Mutating a nanobody against a bacterial HD domain-containing protein

The nanobody covers a mostly helical surface of a bacterial HD domain-containing protein, along with neighbouring loops. This surface mixes nonpolar leucine and proline side chains with polar and charged groups. No experimental measurements are involved: all structures and binding effects are computational predictions.

Target sequence: MEAPGTFHHSLIVANLAEKVAQELGANPLLSKVGALYHDIGKTKRPAFFIENQRGENPHDKISPNLSTLIVHSHVKDGLELAQKYKLPEAIQNFIPEHQGTSLAAYFYHKAKQGEYGDSVDENDFRYPGPKPQSKETAILMVSDAVEATSRTLEKPTPIRIQSMVKKIISKCLEDGQFDECGLSFKELSVMADVLTQILTTMYHKRIEYPDAETNKINFDKKQNNFITRNLELKEGK

Starting nanobody: QVQLQESGGGLVQPGGSLRLSCAASGSISSLFNVGWYRQPPGKQREWVATIFSSGYIMYADSVKGRFAISRDNAKNTVYLQMNDLKPEDTAVYYCNAGKSGGISWGQGTQVTVSS

Modelled complex:
Amino acid sequence: MEAPGTFHHSLIVANLAEKVAQELGANPLLSKVGALYHDIGKTKRPAFFIENQRGENPHDKISPNLSTLIVHSHVKDGLELAQKYKLPEAIQNFIPEHQGTSLAAYFYHKAKQGEYGDSVDENDFRYPGPKPQSKETAILMVSDAVEATSRTLEKPTPIRIQSMVKKIISKCLEDGQFDECGLSFKELSVMADVLTQILTTMYHKRIEYPDAETNKINFDKKQNNFITRNLELKEGK
Amino acid sequence: QVQLQESGGGLVQPGGSLRLSCAASGSISSLFNVGWYRQPPGKQREWVATIFSSGYIMYADSVKGRFAISRDNAKNTVYLQMNDLKPEDTAVYYCNAGKSGGISWGQGTQVTVSS
């Protein structure tokens, strides 16, 4: 498997997107399948995507502009693969729409801090779009971002997970990424609650079993809902 | 940096047709995508259609079946054929190019559909 972290990420995101779509009355099967394929373009240069990295970051050795080029190319490469394998149009649309016109913020700000920061053009760091055109592709945009960001939380308490989810949704809204997808403010609120609930359960389960079997736990089967006592194990040792 | 210039706008009756052109100063085959956007009077710019370097094409629901995007690599031009035009299609139409590491915009061309 050329990109094992990408595959694992896509499985988690597919479960998040399916559940959100179910709660909103959107299309859960479409959301799940679209999410499974959304990042197939990362198989071309897997080491440049954090979920596939083994401790070294090749972006540290190249300019922010080249880093942005490489990261943006997963959309192009994904569409090429999706057309090669003749995926349905509805599934292919998830590939460009999941990034919309969002900013590669880390690389943009890194470039702004450089020698020629005053001449940096924000447009050089934005995905080419289109913005999400459906509820399902907007759900994927958020689910993708919250899954990736949740892995960076040092102590993923329920409050910190909720704050992170709300912040991501608010930033997408402020950036205009929801302008064309048809989500209402009520639906954004429901999405925040559902994502927070699933992620909290997922991290509560990891805390319960820090030393063993964490890779074997099926997230869909954690029924184990957890008791609050187990939150103490998240501190590691 | 690719420069883009739109042309082909104008005044047309409802039900009529126009063809917009987006001419590029550089090779369009090297771009990730070329898209058409429009800004109706008093509204935000909205997406219309995109053609990707792979040949994949996407349309906004509001224009699907009426508009057709195409590309001529030899002429470095992307076209938007607009049929069955409606008053709500009145807007300034912009093309843009998604390239590795950025987006370039054209200057826009006015389309007015008036009964």

Residues are numbered sequentially along each chain, not by an antibody scheme. At the start, the binder's Phe32 and Asn33 in CDR1 meet target His72, Ser73, Lys76 and Pro128. In CDR2, Phe52, Ser54, Tyr56 and Met58 cover a stretch that includes target Leu79, Gln83, Asn93 and Pro96. Framework Trp47 rests on target Pro130 and Gln133, and Ser100 in CDR3 touches target Leu69. Each trial mutates the best design so far, called the template, and is compared with it.

Trial 1 introduces p.Asn33Ser in CDR1, and the predicted effect is negative. Asn33 lies against target Pro128, and the shorter serine may cover that ring less well. The variant has no reliable binding pose, however, so its contacts cannot be read. The starting design remains the template.

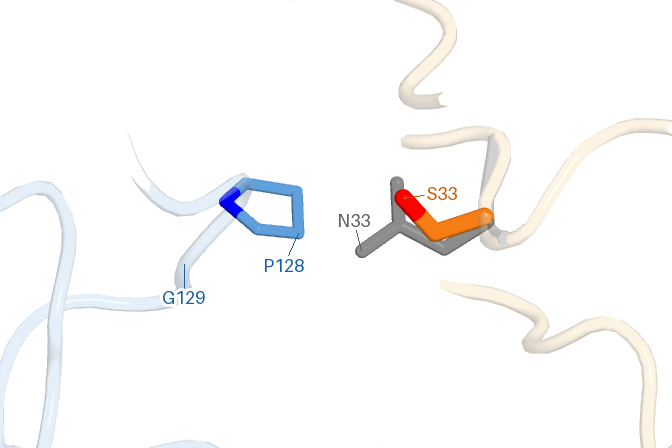
The p.Asn33Ser mutation beside target Pro128 and Gly129, with the old side chain gray, the new one orange and target residues blue. Each close-up shows one of several predicted models, with close polar atoms joined by dashes; the text follows the consensus of the predictions, so the two can differ.

In trial 2, p.Gly101Arg in CDR3 is inferior by the score. Gly101 only grazes target Asp124. Arginine could in principle pair with that acid, but it also adds bulk and restricts the backbone. No dependable pose emerges, and the mutation is dropped.

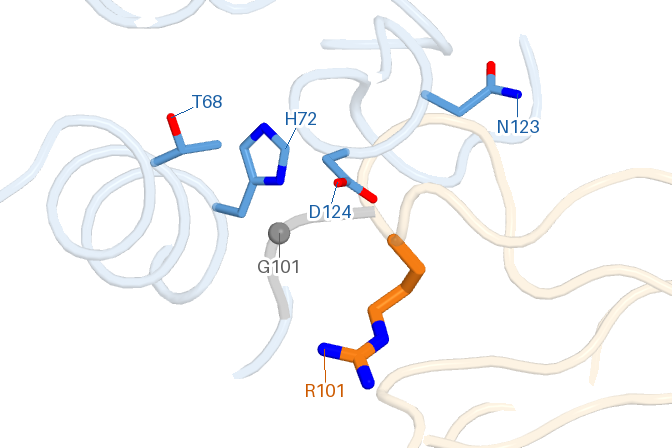
The p.Gly101Arg mutation with target Thr68, His72, Asn123 and Asp124.

Trial 3 combines p.Phe52Tyr/p.Tyr56Phe in CDR2, with a negative predicted effect. Phe52 sits on target Leu79 and Pro96, while Tyr56 hydrogen-bonds to target Asn93 and the backbone of Glu89. One ring gains a hydroxyl and the other loses one. Losing the polar tip of Tyr56 may be costly, but the pose is uncertain and the two effects cannot be separated. Neither mutation is kept.

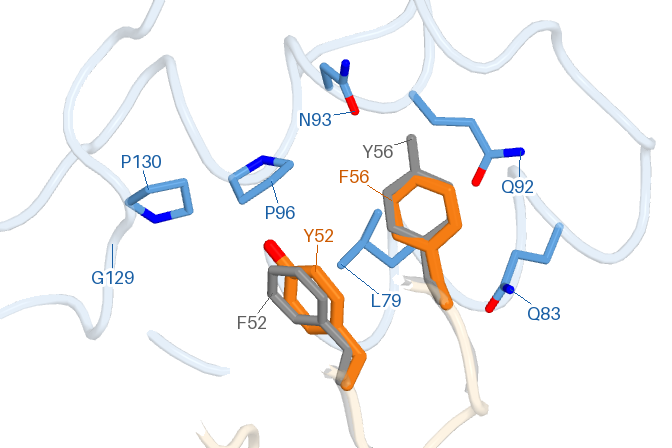
The p.Phe52Tyr/p.Tyr56Phe pair among target Leu79, Asn93, Pro96 and Gly129.

Trial 4 makes p.Gly101Val, which is inferior by the score. The light touch on target Asp124 gives way to a complex that cannot be placed with confidence. Since a branched nonpolar residue and a long charged one both fare worse, this CDR3 position may need the small size or backbone freedom of glycine. The template is unchanged.

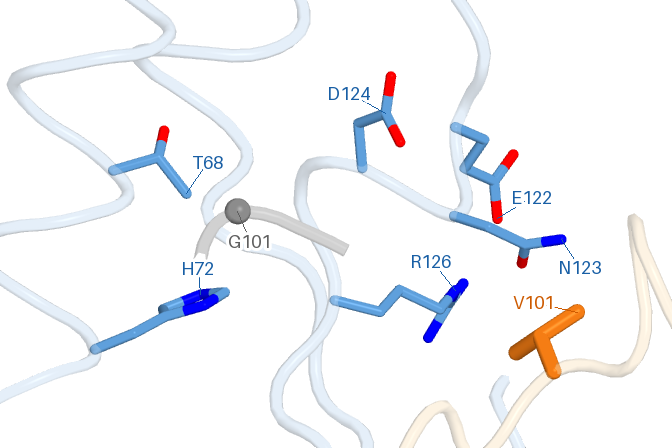
The p.Gly101Val mutation near target His72, Asn123, Asp124 and Arg126.

For p.Asn33Ser/p.Tyr56Phe, in trial 5, the predicted effect is negative. The pair shortens the side chain facing target Pro128 and removes the hydroxyl facing target Glu89 and Asn93, and no trustworthy pose results. Ser33 is already unfavorable alone in this template, so the trial says little about Phe56 itself. Both are discarded.

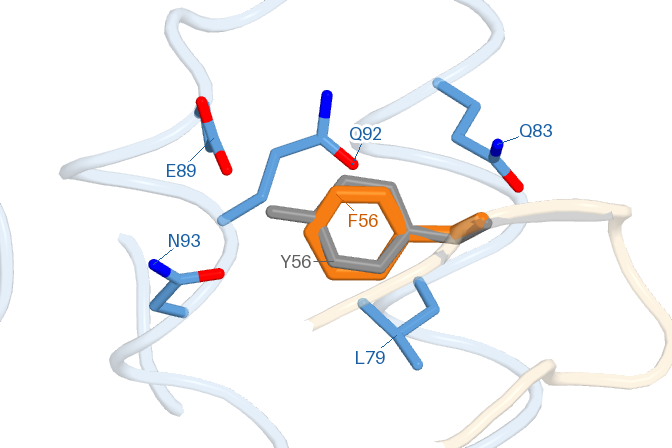
The p.Tyr56Phe mutation with target Leu79, Glu89, Gln92 and Asn93.

Trial 6 changes CDR3 with p.Lys99Arg/p.Ser100Gly, and the predicted effect is strongly positive. Position 100 trades its packing against target Leu69 for a backbone hydrogen bond to target His72. Neither lysine nor arginine at 99 holds a steady contact in this comparison. Elsewhere, the binder's Trp47 gains a hydrogen bond to target Glu180, made through backbone. Glycine may let the loop settle more comfortably, but the gain belongs to the pair, which enters the template.

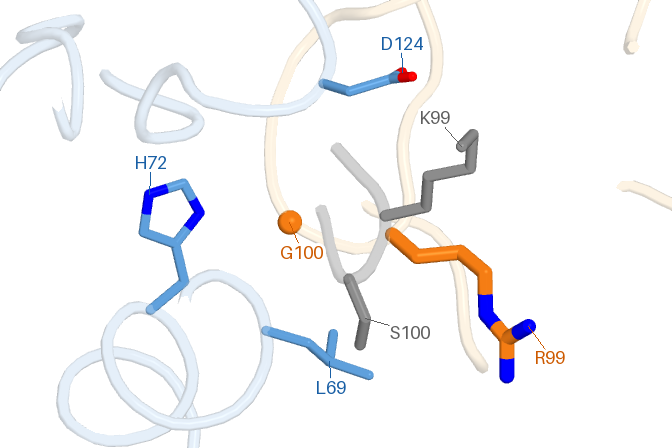
The p.Lys99Arg/p.Ser100Gly pair with target Leu69, His72 and Asp124.

In trial 7, p.Gly100Arg/p.Gly101Lys is far inferior by the score. In the template, the backbone of Gly100 bonds to target His72, and Gly101 has no lasting partner. With two long, positively charged side chains in their place, the nanobody finds no convincing pose. Crowding or lost flexibility could explain this, and both glycines stay.

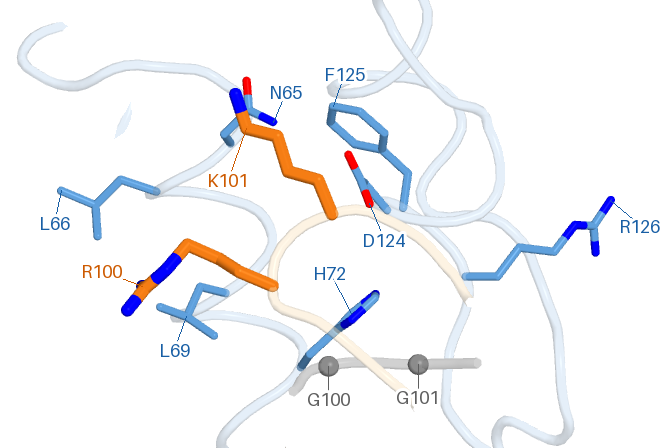
The p.Gly100Arg/p.Gly101Lys pair near target Leu69, His72, Asp124 and Arg126.

Trial 8 tests p.Ser54Thr in CDR2, and the result is superior by the score. In the current template, Ser54 only brushes target Lys76, Leu79, Glu80 and Gln83, whereas Thr54 packs against Glu80. Threonine keeps the hydroxyl and adds a methyl group, which plausibly fills a little space on this polar helix face. Although the binder's Tyr56 loses its packing on target Gln83, Thr54 is carried forward.

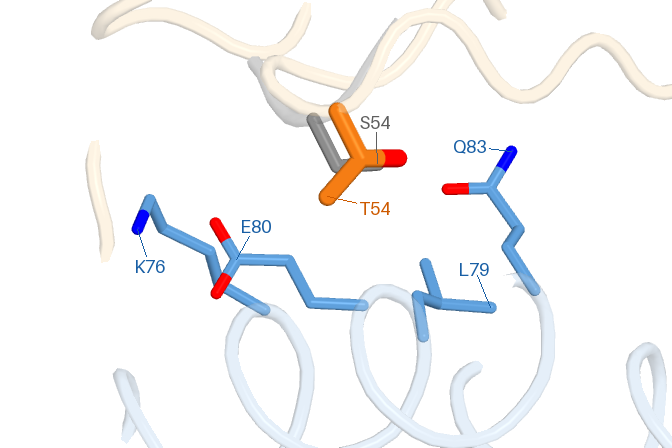
The p.Ser54Thr mutation with target Lys76, Leu79, Glu80 and Gln83.

Trial 9 pairs p.Tyr56Phe/p.Gly101Ala, and the predicted effect is strongly negative. Phenylalanine cannot make the side-chain hydrogen bonds that tyrosine offers to target Glu89 and Asn93. Alanine adds a methyl where Gly101 skims target Thr68, Leu69, His72 and Asp124. The variant cannot be positioned reliably, and either change could be responsible. The template stands.

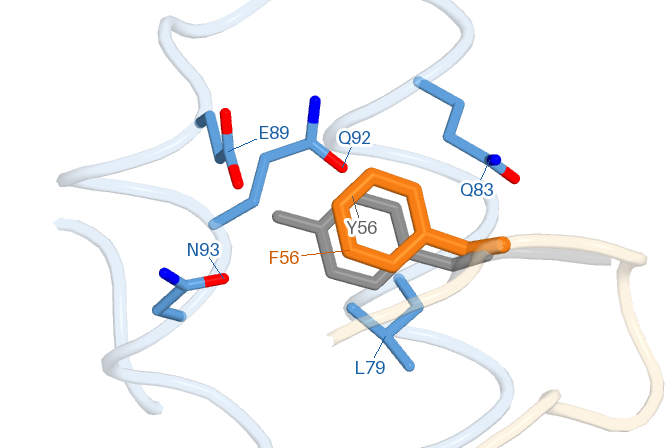
The p.Tyr56Phe mutation facing target Gln83, Glu89, Gln92 and Asn93.

With p.Asn33Ser/p.Phe52Tyr, trial 10 gives a positive predicted effect. Tyr52 keeps the packing on target Leu79 and Pro96 and adds a hydrogen bond to the backbone of target Gly129. Ser33 has only a faint contact with target Pro128, but its binder neighbour Phe32 now packs on that proline and on target Val75 and Leu79. The bond from the binder's Gly100 to target His72 is lost. Both mutations join the template.

Each of these mutations appears earlier in an inferior variant, which shows how much context can matter. Serine may leave room for the nearby aromatic rings to settle, and Tyr52 is now accompanied by an intact Tyr56. The template has also changed in the meantime, so neither mutation can be credited alone.

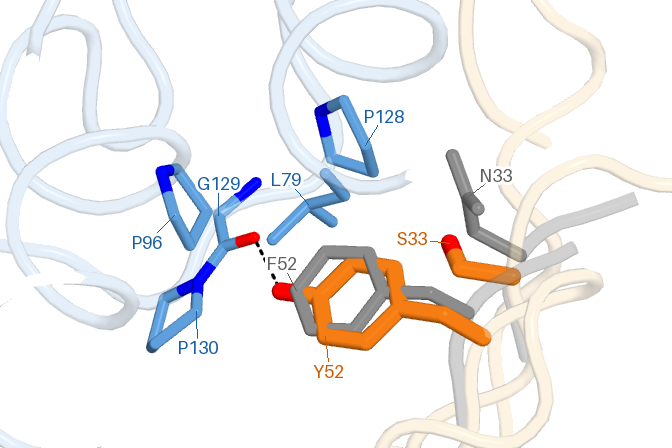
The p.Asn33Ser/p.Phe52Tyr pair with target Leu79, Pro96, Pro128 and Gly129.

Trial 11 places p.Gly102Ser in CDR3, and it is far inferior by the score. Gly102 lightly touches target His72 and the stretch from Asn123 to Arg126. Serine packs against target Asp124 and hydrogen-bonds to it, but the salt bridge that the binder's Arg99 makes with Asp124 in this template disappears. The new bond seems to displace a more valuable interaction with the same acid. Gly102 is retained.

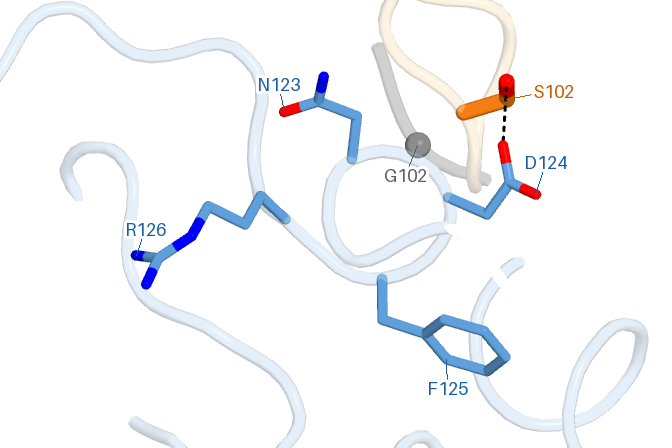
The p.Gly102Ser mutation with target Asn123, Asp124, Phe125 and Arg126.

In trial 12, p.Ser33Val/p.Arg99Asn has a strongly negative predicted effect. Val33 packs on target Pro128, and the binder's Gly100 recovers its bond to target His72. However, the short, neutral Asn99 gives up the salt bridge to target Asp124 and merely brushes target Leu69. The binder's Phe32 also loses target Leu79, and its Ile103 loses target Arg126. The missing charge pair is a likely contributor, as in trial 11, though valine may share the blame. Neither mutation is adopted.

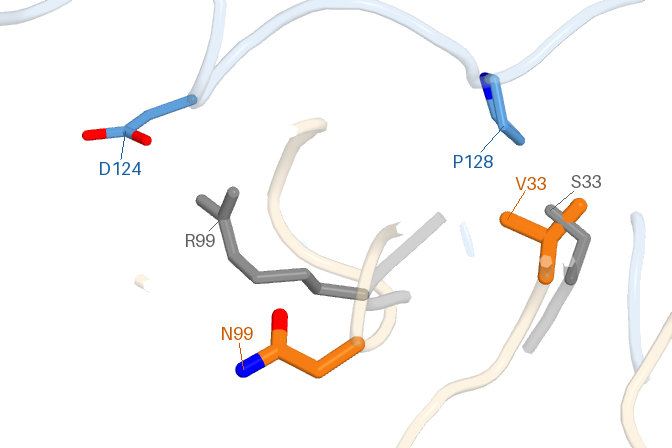
The p.Ser33Val/p.Arg99Asn pair with target Asp124 and Pro128.

Trial 13 applies p.Phe32Tyr/p.Ile103Asp, which proves far inferior by the score. Phe32 in CDR1 nestles among target Val75, Lys76, Leu79 and Pro128. Ile103 in CDR3 packs on target Asn123, Arg126 and Pro128, with a backbone-to-backbone hydrogen bond to Asn123. Both mutations put polar groups into packing sites, where shedding water would be costly, but the pose is too uncertain to confirm this. The template keeps both nonpolar residues.

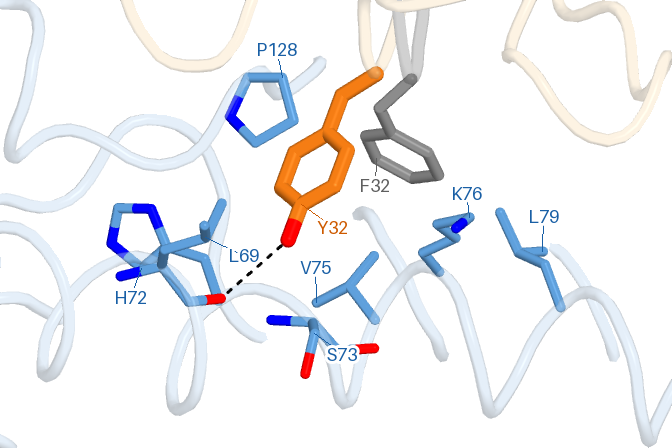
The p.Phe32Tyr mutation among target Val75, Lys76, Leu79 and Pro128.

For trial 14, the mutations are p.Tyr52Pro/p.Tyr56Arg, and the predicted effect is strongly negative. They remove two CDR2 rings, one covering target Leu79 and Pro96 and the other lying against target Glu89 and Gln92. Proline cannot replace the hydrogen bond to target Gly129 and may distort the backbone, while flexible arginine is a poor copy of tyrosine's shape. No credible pose is found, and both tyrosines remain.

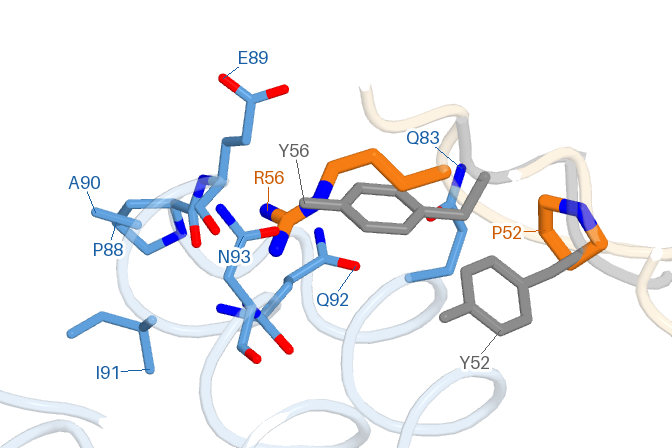
The p.Tyr52Pro/p.Tyr56Arg pair with target Gln83, Glu89, Gln92 and Asn93.

The best design overall is the template from trial 10, carrying p.Asn33Ser/p.Phe52Tyr/p.Ser54Thr/p.Lys99Arg/p.Ser100Gly. It is far superior to the start by the score, and its interface is predicted with confidence.

Final nanobody: QVQLQESGGGLVQPGGSLRLSCAASGSISSLFSVGWYRQPPGKQREWVATIYSTGYIMYADSVKGRFAISRDNAKNTVYLQMNDLKPEDTAVYYCNAGRGGGISWGQGTQVTVSS

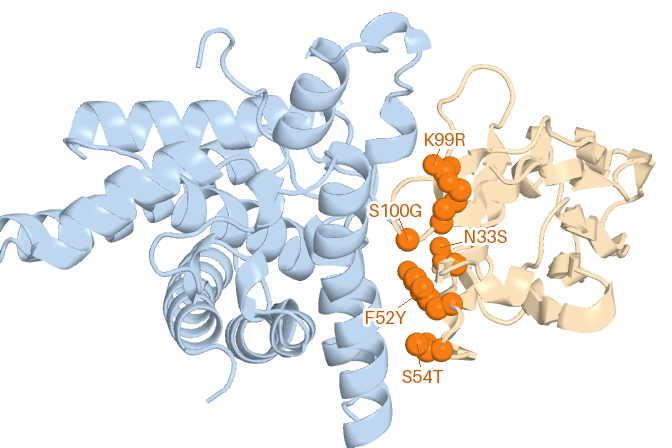
The whole final complex, with the target pale blue, the binder pale orange and the side chains that differ from the start as orange spheres.

Against this target, the predictions favor aromatic and nonpolar side chains over the patch formed by target Val75, Leu79, Pro96, Pro128 and Pro130. The binder supplies these through Phe32, Trp47, Tyr52, Met58 and Ile103. They also favor tyrosines whose hydroxyls find partners: Tyr52 with the target's Gly129 backbone, and Tyr56 with its Asn93 and Glu89 backbone. Framework Tyr37, never varied, bonds to the backbone of target Pro128. Threonine suits binder position 54 beside target Glu80, and serine is accommodated at 33 alongside Tyr52.

In CDR3, the predictions favor arginine at 99, reaching target Asp124, followed by glycines at 100 to 102. They argue against adding side chains to those glycines or competing with Arg99 for its partner. On evidence from paired mutations only, they also discourage replacing Tyr56 or making positions 32 and 103 more polar.